Reading side-chain changes at an antibody interface with profilin

The starting design is an antibody Fv, a heavy-chain and a light-chain variable domain, modelled against the actin-binding protein profilin. Every structure and binding change described here is a computational prediction, not an experimental observation.

Target sequence: MNQIQVLLHTALIDSGHIEKCGLLIRDTSEIKTTSVGYKLEQSDVDTLVNAFNQPTALRKKGLYFNEVYYTCIRADNESIYAKENNRGLILIKTKVYILFGTFNDRMNPAIAIEAIEKLGDYFKAKEQQ

Starting design: VH: EVQLVQSGAEVKKPGSSVKVSCKASGGTFTYAGTSWVRQAPGQGLEWMGVIYSYFGYTNYAQKFQGRVTITADESTSTAYMELSSLRSEDTAVYYCARRGLDKGGKFEYYWGQGTLVTVSS VL: NFMLTQPHSVSESPGKTVTISCTRSSGEIGILPVQWYQQRPGSAPTTVIYENSNRASGVPDRFSGSIDSSSNSASLTISGLKTEDEADYYCQSIDISTLRRVFGGGTKLTVL

Predicted complex (target, then binder):
């Protein structure tokens, strides 16, 4: 068990408001780690890694991820929030990684977003060292 | 209703070991860590360690490293804390604490009722 | 490693407001969340605030939690104090570098 996987659980899963999450390597489109039991398809990895490269298409068409069409709610250079009804997808871009998390209709999006943004800030700060 | 039910009080001699159990019931337990916390008479809460049972990760407070072993049995939703080489200063109430989901899917922090361990000659 | 420092005791009259502080000695507070627990005499702790500022189920809205980055502290605020609020209160957080949990020393709230 790697330390980063435990960190994802401690920071995100244990909040109660992130259902699935993962950390992807931007320049190789590889999975660094995911939450336990999450089988992430390479096509979905590629979708998440490339989401920040096509902002006009993202805002117009949203994201097709894990067989769900998500509507883009907010996007900037470092974060993307997308929703389909009451479930959602959050992406945070750092220098090295894409950090992502999902939430379902029983979860509070505001708590989910704060948790993942704080973890994203931790990775950004670590990368500046 | 989600409950954490701990094993009963124990009286132990110095140098022996104690193993306290914590059974979760009435809810769904996935991926969440189970912490063990103790409280000596008149003192505050002291964290001992955590287990994430689904991937076998344990982490212990430095003070207890080498004396504490935390385990879990996923099939019975039960966590265990074993403390060895007991001393009189290990007299305390031992609690388990865990995140869980109730029947309505609400995510909460739960505490066991506590287990008094008395170490005396 | 860090410490969470709480006042040993606080007291206030019924109907008034009290704030219990929880100051982190090193590293930024709130990156991994702060929880607040209430413990009445002879009872197990119960959760009142989780994830920095969110009330646990059944907790009255007169309880609130907050983070102050400038003082590197968390606060539990109880307004409209009632005698039933008399208890010990503990903050707790997590060291992101070791993933070890840390409790504050606890605060005894007396309602006079």
């Amino acid at each position: 068990m790697n330390q980063i996987q435990v960190l994802l659980h401690t920071a995100l899963i244990d909040s109660g408001h992130i259902e699935k999450c993962g950390l992807l390597i931007r320049d190789t489109s590889e999975i660094k780690t995911t939450s336990v039991g999450y089988k992430l398809e390479q096509s979905d990895v590629d979708t998440l890694v490339n989401a920040f490269n096509q902002p006009t298409a993202l805002r117009k068409k949203g994201l097709y991820f894990n067989e769900v069409y998500y509507t883009c709610i907010r996007a900037d250079n470092e974060s993307i929030y997308a929703k389909e009804n009451n479930r959602g997808l959050i992406l945070i871009k750092t220098k090295v990684y894409i950090l992502f998390g999902t939430f379902n209709d029983r979860m509070n999006p505001a708590i989910a977003i704060e948790a993942i943004e704080k973890l994203g800030d931790y990775f950004k700060a670590k990368e500046q060292q | 209703e989600v409950q954490l039910v701990q094993s009963g009080a124990e009286v132990k001699k110095p140098g022996s070991s104690v193993k306290v159990s914590c059974k979760a019931s009435g809810g769904t337990f996935t991926y969440a860590g189970t912490s063990w916390v103790r409280q000596a008479p008149g003192q505050g809460l002291e964290w001992m360690g955590v287990i994430y049972s689904y991937f076998g990760y344990t982490n212990y407070a430095q003070k207890f490293q080498g004396r504490v072993t935390i385990t879990a049995d996923e099939s019975t939703s039960t966590a265990y804390m074993e403390l060895s080489s007991l001393r009189s200063e290990d007299t305390a109430v031992y609690y388990c604490a865990r995140r869980g989901l109730d029947k309505g899917g609400k995510f909460e922090y739960y505490w066991g009722q506590g287990t008094l361990v008395t170490v005396s000659s | 490693n860090f410490m969470l420092t709480q006042p040993h005791s606080v007291s206030e009259s019924p109907g008034k407001t009290v704030t219990i502080s929880c100051t982190r000695s090193s590293g930024e507070i709130g990156i991994l969340p702060v929880q607040w627990y209430q413990q009445r005499p002879g009872s197990a702790p119960t959760t009142v605030i989780y994830e920095n500022s969110n009330r646990a189920s059944g907790v009255p809205d007169r309880f609130s939690g907050s983070i102050d980055s400038s003082s590197n502290s968390a606060s539990l605020t109880i307004s409209g104090l009632k005698t039933e609020d008399e208890a010990d209160y503990y903050c707790q957080s997590i060291d992101i570098s070791t993933l070890r949990r840390v409790f504050g020393g606890g605060t005894k709230l007396t309602v006079l």

Residues are numbered sequentially along each chain, not by an antibody scheme. The Fv sits mainly along the target's N-terminal helix. Light-chain L99 rests against target V6, L7 and T10, light-chain I96 against L7 and Y122, and light-chain L32 against A11. Heavy-chain Y31, F55 and Y57 cover the patch around target V6, H9 and V36, while heavy-chain Y52 and R99 hydrogen-bond to target D14. Each step is compared with the current lead, initially this design.

Step 1 makes light-chain S97A in CDR-L3, where the serine only grazes target Q3. Does this favour or disfavour binding?

Prediction: It does neither, and the lead stays. Alanine grazes Q3 too, suggesting that the serine hydroxyl contributes little.

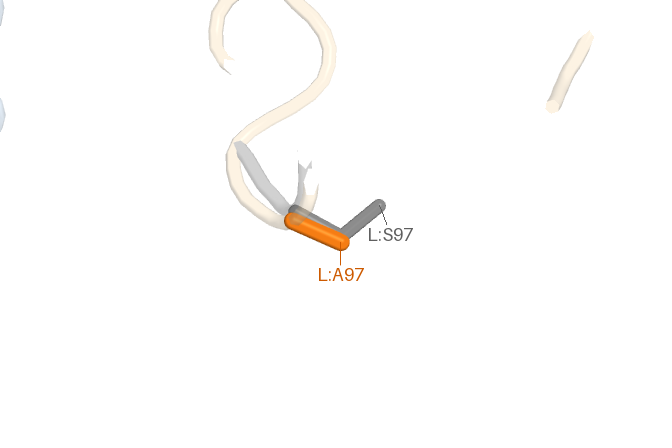
Light-chain S97A, with the old side chain gray and the new one orange; target residues, blue in close-ups, are too distant to appear here. These views use one predicted model apiece and draw its polar contacts as dashes; the description keeps to bonds found in a majority of the models.

Step 2 makes light-chain L99R in CDR-L3, replacing the leucine that lies against target V6, L7 and T10. Is the expected effect on affinity enhancing, neutral or detrimental?

Prediction: Strongly detrimental, so leucine stays. The variant cannot be placed reliably on the target, leaving its contacts unknown. A long, charged side chain probably suits this largely nonpolar patch poorly.

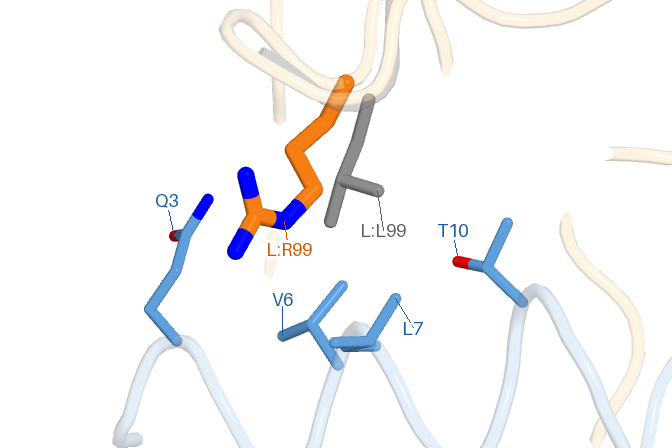
Light-chain L99R, overlaid on the earlier design's pose, beside target Q3, V6, L7 and T10.

Step 3 makes light-chain E51V in CDR-L2, where the glutamate touches target S15. Is the binder likely to become stickier?

Prediction: Yes, likely stickier, and this becomes the current lead. Valine touches both S15 and I111 of the target. Light-chain L32 gains target L7 and light-chain Y50 hydrogen-bonds to target H17, although light-chain L99 loses T10. A compact nonpolar group may fit here because it avoids the cost of partly burying an unpaired charge.

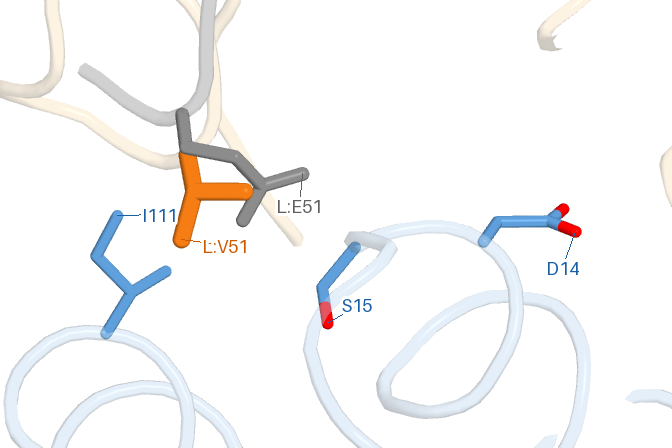
Light-chain E51V beside target D14, S15 and I111.

Step 4 combines heavy-chain G105Y in CDR-H3 with light-chain V51L. The glycine just brushes target R106, and the valine contacts target S15 and I111. How does the pair look for binding?

Prediction: Poor; modelled binding deteriorates sharply, and neither mutation is kept. Tyrosine settles against R106, while leucine retains S15 but loses I111. Heavy-chain F55 gains target M1, and heavy-chain F107 gains D14 and S15. These mostly added contacts do not explain the loss. Either larger residue might crowd its surroundings, but their effects cannot be separated.

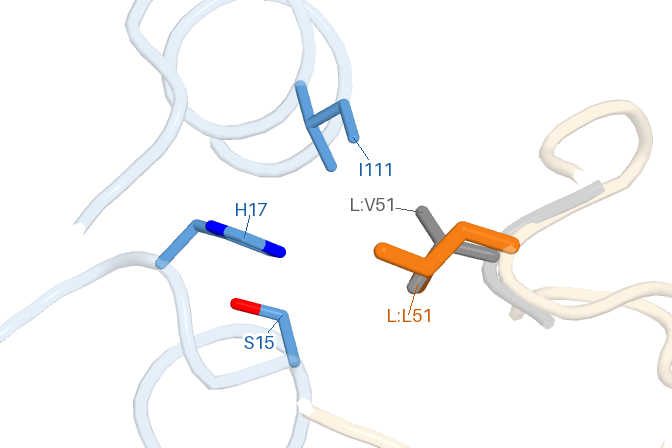
Light-chain V51L beside target S15, H17 and I111.

Step 5 combines heavy-chain F55N in CDR-H2 with light-chain R101F in CDR-L3. The original phenylalanine covers target V6, H9 and V36, and the arginine forms a salt bridge with target D14. Is this variant predicted to strengthen or weaken binding?

Prediction: It should strengthen binding greatly, and both mutations enter the current lead. The pose shifts. Heavy-chain N55 nestles against target N2, with hydrogen bonds involving the backbone of each, and also hydrogen-bonds to Q5. Light-chain F101 has no persistent target contact, and heavy-chain R99 now forms a salt bridge with D14 in place of its bond to that residue's backbone. Heavy-chain Y54 and Y57 gain target Q5 and N2 respectively, while heavy-chain Y52 loses its hydrogen bonds to T10 and D14.

Asparagine plausibly suits the polar start of the helix, and removing one arginine may free D14 for the other. Neither mutation can be credited alone.

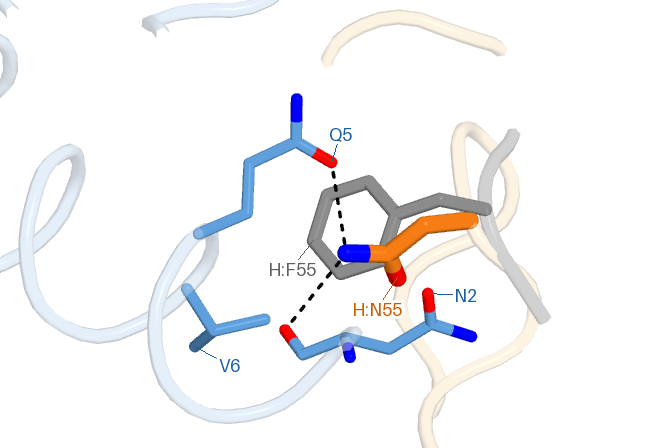
Heavy-chain F55N, with the old binder overlaid on the new pose, beside target N2, Q5 and V6.

Step 6 combines light-chain V51T and I96G. The valine now touches target S15, and the CDR-L3 isoleucine lies against target L7 and Y122. Should this variant bind worse than the current lead?

Prediction: Yes, far worse, so it is set aside. Threonine retains S15, but glycine offers only a backbone hydrogen bond to Y122. Light-chain L32 trades target A11 for L7, and hydrogen bonds appear from heavy-chain R99 to target D14 and from light-chain S97 to target Q3. Lost hydrophobic packing and a looser loop are plausible causes, though V51T may contribute.

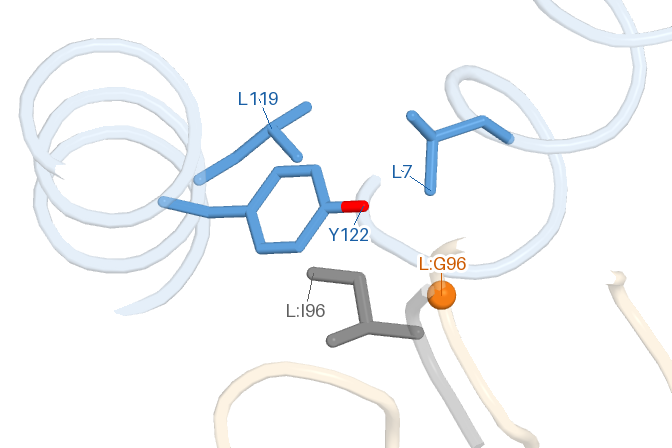
Light-chain I96G beside target L7, L119 and Y122.

Step 7 makes heavy-chain Y57V in CDR-H2, where the tyrosine spans target N2, Q3 and V6. Is binding favoured or disfavoured?

Prediction: Neither, and tyrosine stays. Valine still reaches N2 and V6. Heavy-chain N59 gains a hydrogen bond to target Q3, while the backbone of heavy-chain N55 loses its bond to N2. A smaller nonpolar side chain seems sufficient here.

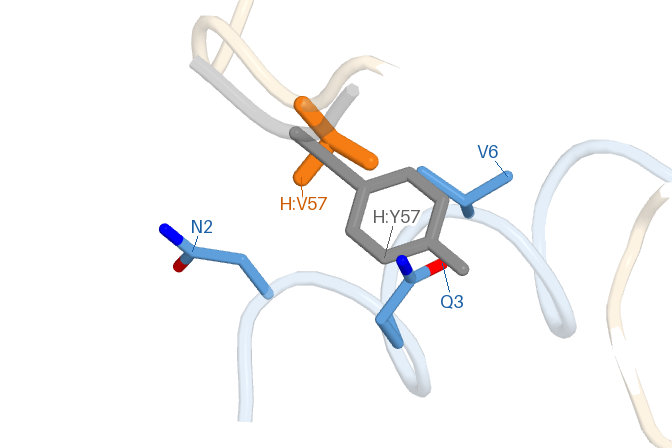
Heavy-chain Y57V beside target N2, Q3 and V6.

Step 8 makes heavy-chain Y52P in CDR-H2, replacing a ring that leans on target V6. Would you class the effect on affinity as enhancing, neutral or detrimental?

Prediction: Detrimental by a wide margin, and the lead is unchanged. Proline scarcely reaches V6. Besides giving up that packing, it restricts the backbone and lacks an amide hydrogen, so it may disturb the loop.

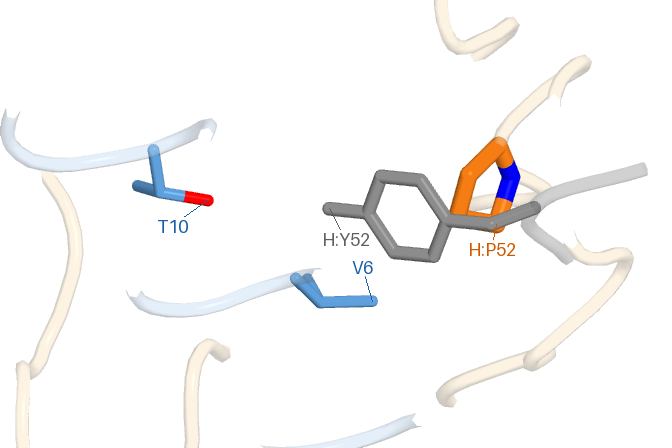
Heavy-chain Y52P beside target V6 and T10.

Step 9 makes light-chain L99Y. In the current lead, this leucine fits against target Q3, V6 and L7. Is tyrosine likely to make the binder stickier?

Prediction: No, likely much less sticky, so it is dropped. Tyrosine keeps V6 and L7 and hydrogen-bonds to the Q3 backbone, while heavy-chain Y57 loses target N2. The bulkier ring may fit awkwardly enough to outweigh its new bond.

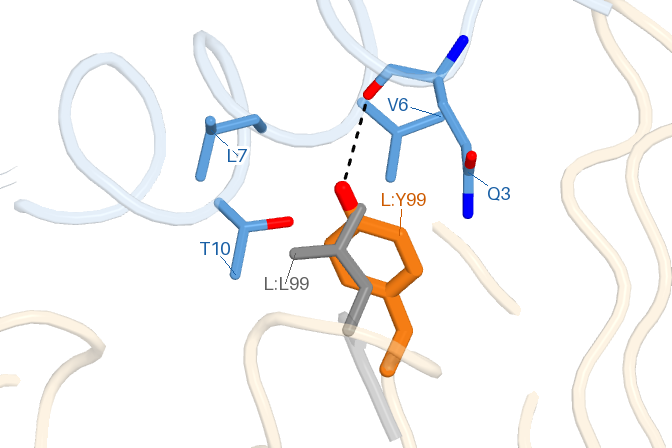
Light-chain L99Y beside target Q3, V6, L7 and T10.

Step 10 makes light-chain L99T, replacing the same leucine against target Q3, V6 and L7. How does this look for binding?

Prediction: Poor; computed binding falls steeply, and leucine stays. Threonine holds only V6, although the backbone of light-chain S97 gains a hydrogen bond to Q3. Taken with arginine and tyrosine, this suggests that the site needs both the nonpolar character and roughly the size and shape of leucine.

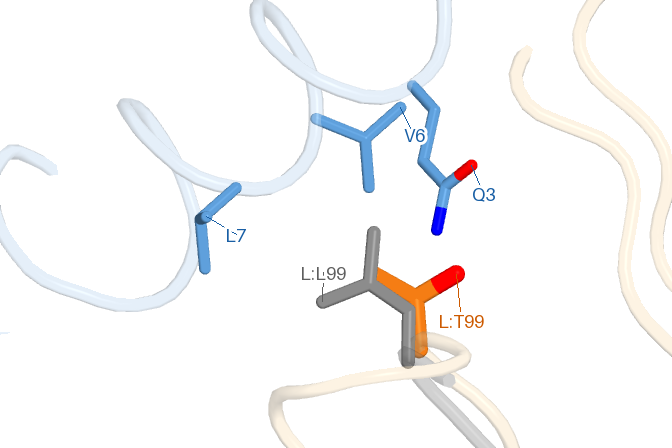
Light-chain L99T beside target Q3, V6 and L7.

Step 11 makes light-chain L32H in CDR-L1, where the leucine sits against target T10 and A11. Is this expected to strengthen or weaken binding?

Prediction: It should weaken binding greatly, and it is not kept. Histidine makes no lasting target contact, and heavy-chain Y57 loses target N2. A flat, polar ring is probably a poor match for the methyl groups on this stretch of helix.

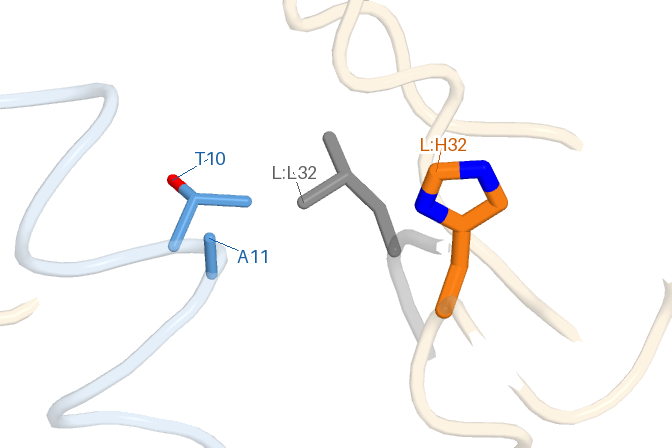
Light-chain L32H beside target T10 and A11.

Step 12 makes light-chain S97D, where the serine now lightly brushes target Q3 and Y122. Should the variant bind worse than the current lead?

Prediction: No, it should bind better, and it becomes the current lead. Aspartate forms a salt bridge with target K126, hydrogen-bonds to Y122 and bonds through its backbone to Q3. Since alanine makes little difference in step 1, the gain probably comes from what the carboxylate adds and not from removing serine.

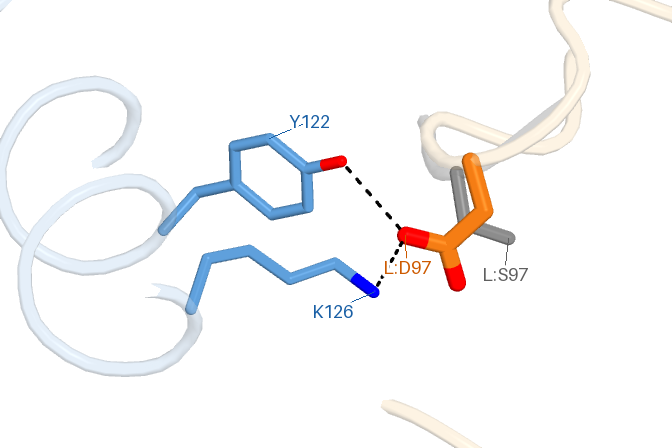
Light-chain S97D beside target Y122 and K126.

Step 13 combines heavy-chain Y52M with light-chain D97T. The tyrosine contacts target V6, and the aspartate engages target Q3, Y122 and K126. Does the pair favour or disfavour binding?

Prediction: It strongly disfavours binding, and the lead stays. Methionine retains V6, but threonine only skims Q3 and Y122, without the salt bridge or hydrogen bonds. Heavy-chain Y54 also loses target Q5. Losing the carboxylate probably matters, although the missing aromatic ring may share responsibility.

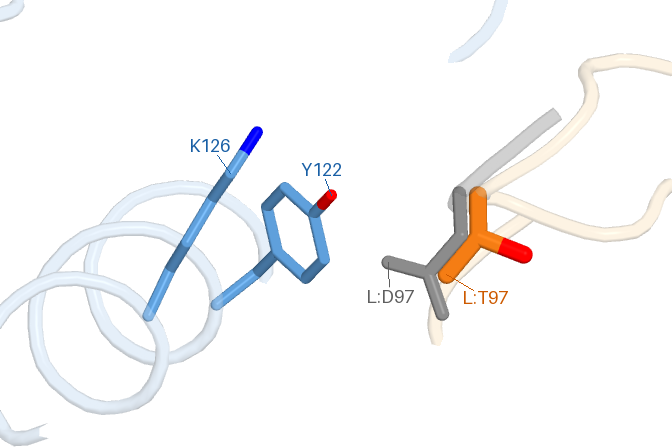
Light-chain D97T beside target Y122 and K126.

Step 14 makes heavy-chain Y54A in CDR-H2, where the tyrosine covers target Q5, H9 and V36. Is the modelled effect on affinity enhancing, neutral or detrimental?

Prediction: Detrimental, so tyrosine stays. Alanine keeps only a faint touch on V36. The ring apparently supplies the reach to span the helix and the neighbouring target loop.

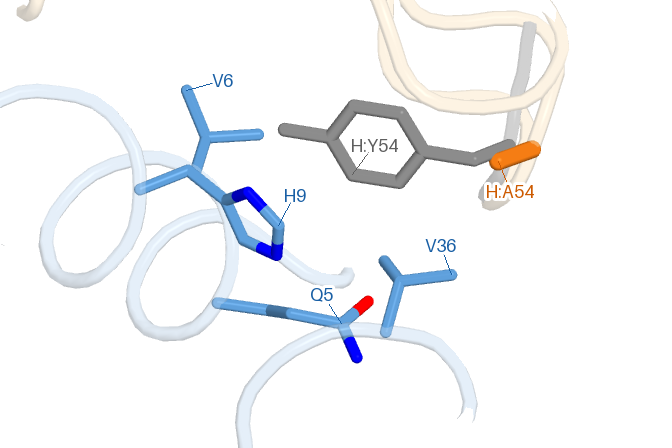
Heavy-chain Y54A beside target Q5, V6, H9 and V36.

Step 15 makes light-chain E28D in CDR-L1, where the glutamate has marginal contact with target K118. Is the binder likely to be stickier?

Prediction: No, likely unchanged, and glutamate stays. The shorter aspartate has no stable target contact, while the backbone of light-chain G30 gains a hydrogen bond to K118. Neither acid seems to engage the lysine closely enough to matter much.

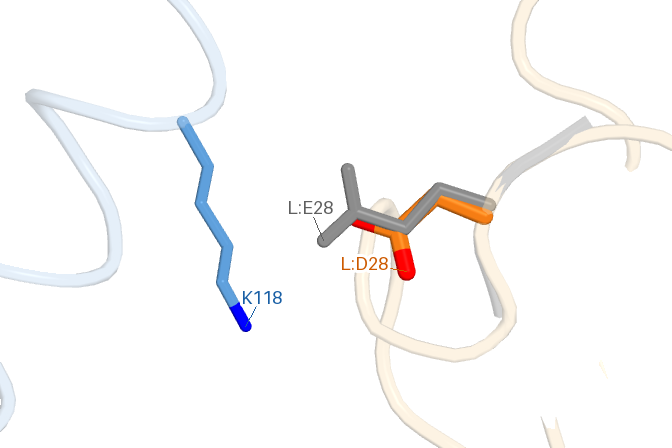
Light-chain E28D beside target K118.

Step 16 makes light-chain P33G in CDR-L1, where the proline just reaches target T10. How does binding look?

Prediction: Unremarkable, with modelled binding about the same, so proline stays. Glycine makes no consistent contact with the target, and the lost touch appears to be worth little.

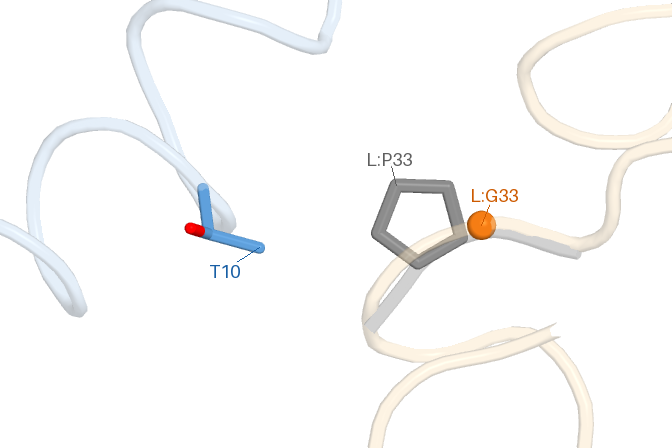
Light-chain P33G beside target T10.

Step 17 makes heavy-chain L101R in CDR-H3, where the leucine has no sustained target contact. Is this predicted to strengthen or weaken binding?

Prediction: Neither; binding should stay about the same, and the lead stands. Arginine does not engage the target either, which probably explains why this swap is tolerated here but not at light-chain position 99.

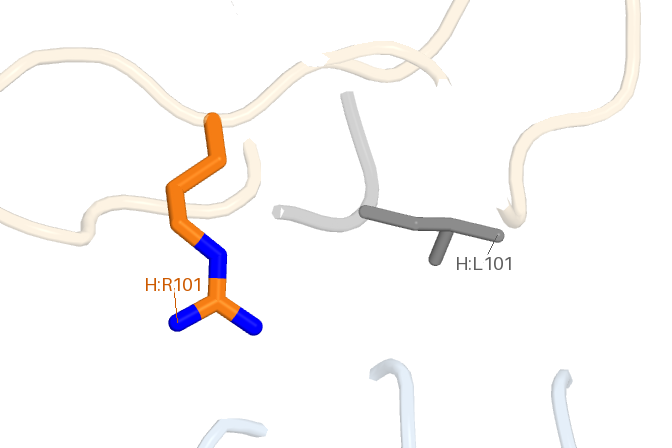
Heavy-chain L101R, with the old binder overlaid on the new pose and no target residue near enough to draw.

The best design overall is the lead from step 12, carrying heavy-chain F55N and light-chain E51V, S97D and R101F. It is predicted to bind far better than the starting design, and its interface is modelled with confidence.

Final design: VH: EVQLVQSGAEVKKPGSSVKVSCKASGGTFTYAGTSWVRQAPGQGLEWMGVIYSYNGYTNYAQKFQGRVTITADESTSTAYMELSSLRSEDTAVYYCARRGLDKGGKFEYYWGQGTLVTVSS VL: NFMLTQPHSVSESPGKTVTISCTRSSGEIGILPVQWYQQRPGSAPTTVIYVNSNRASGVPDRFSGSIDSSSNSASLTISGLKTEDEADYYCQSIDIDTLRFVFGGGTKLTVL

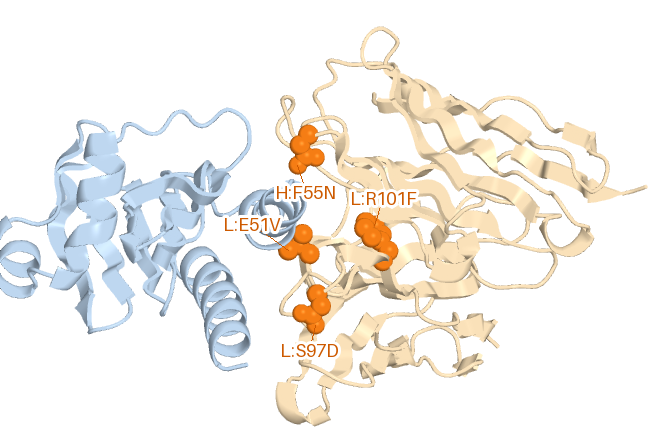
The whole final complex, with the target pale blue, the binder pale orange and side chains that differ from the start shown as orange spheres.

Against this target, the predictions favour close nonpolar packing along the N-terminal helix. That means leucine at light-chain 99 against target V6 and L7, and leucine at light-chain 32 against L7, T10 and A11. Isoleucine at light-chain 96 probably helps by spanning target L7 and Y122, though it is changed only in a pair. Tyrosines are favoured at heavy-chain 52, over target V6, and heavy-chain 54, over Q5, H9 and V36. Beside target S15, light-chain 51 does better with valine than with glutamate.

Around this core, the predictions favour polar groups with definite partners. Aspartate at light-chain 97 meets target Y122 and K126, and heavy-chain R99 pairs with target D14. Asparagine at heavy-chain 55, favoured together with light-chain F101, bonds to target N2 and Q5. Heavy-chain 57 and 101 and light-chain 28 and 33 tolerate the substitutions tried. The changes to avoid, on these predictions, are charged, polar or poorly sized replacements for the core leucines, proline at heavy-chain 52, and trimming away side chains that bridge the helix and its neighbours.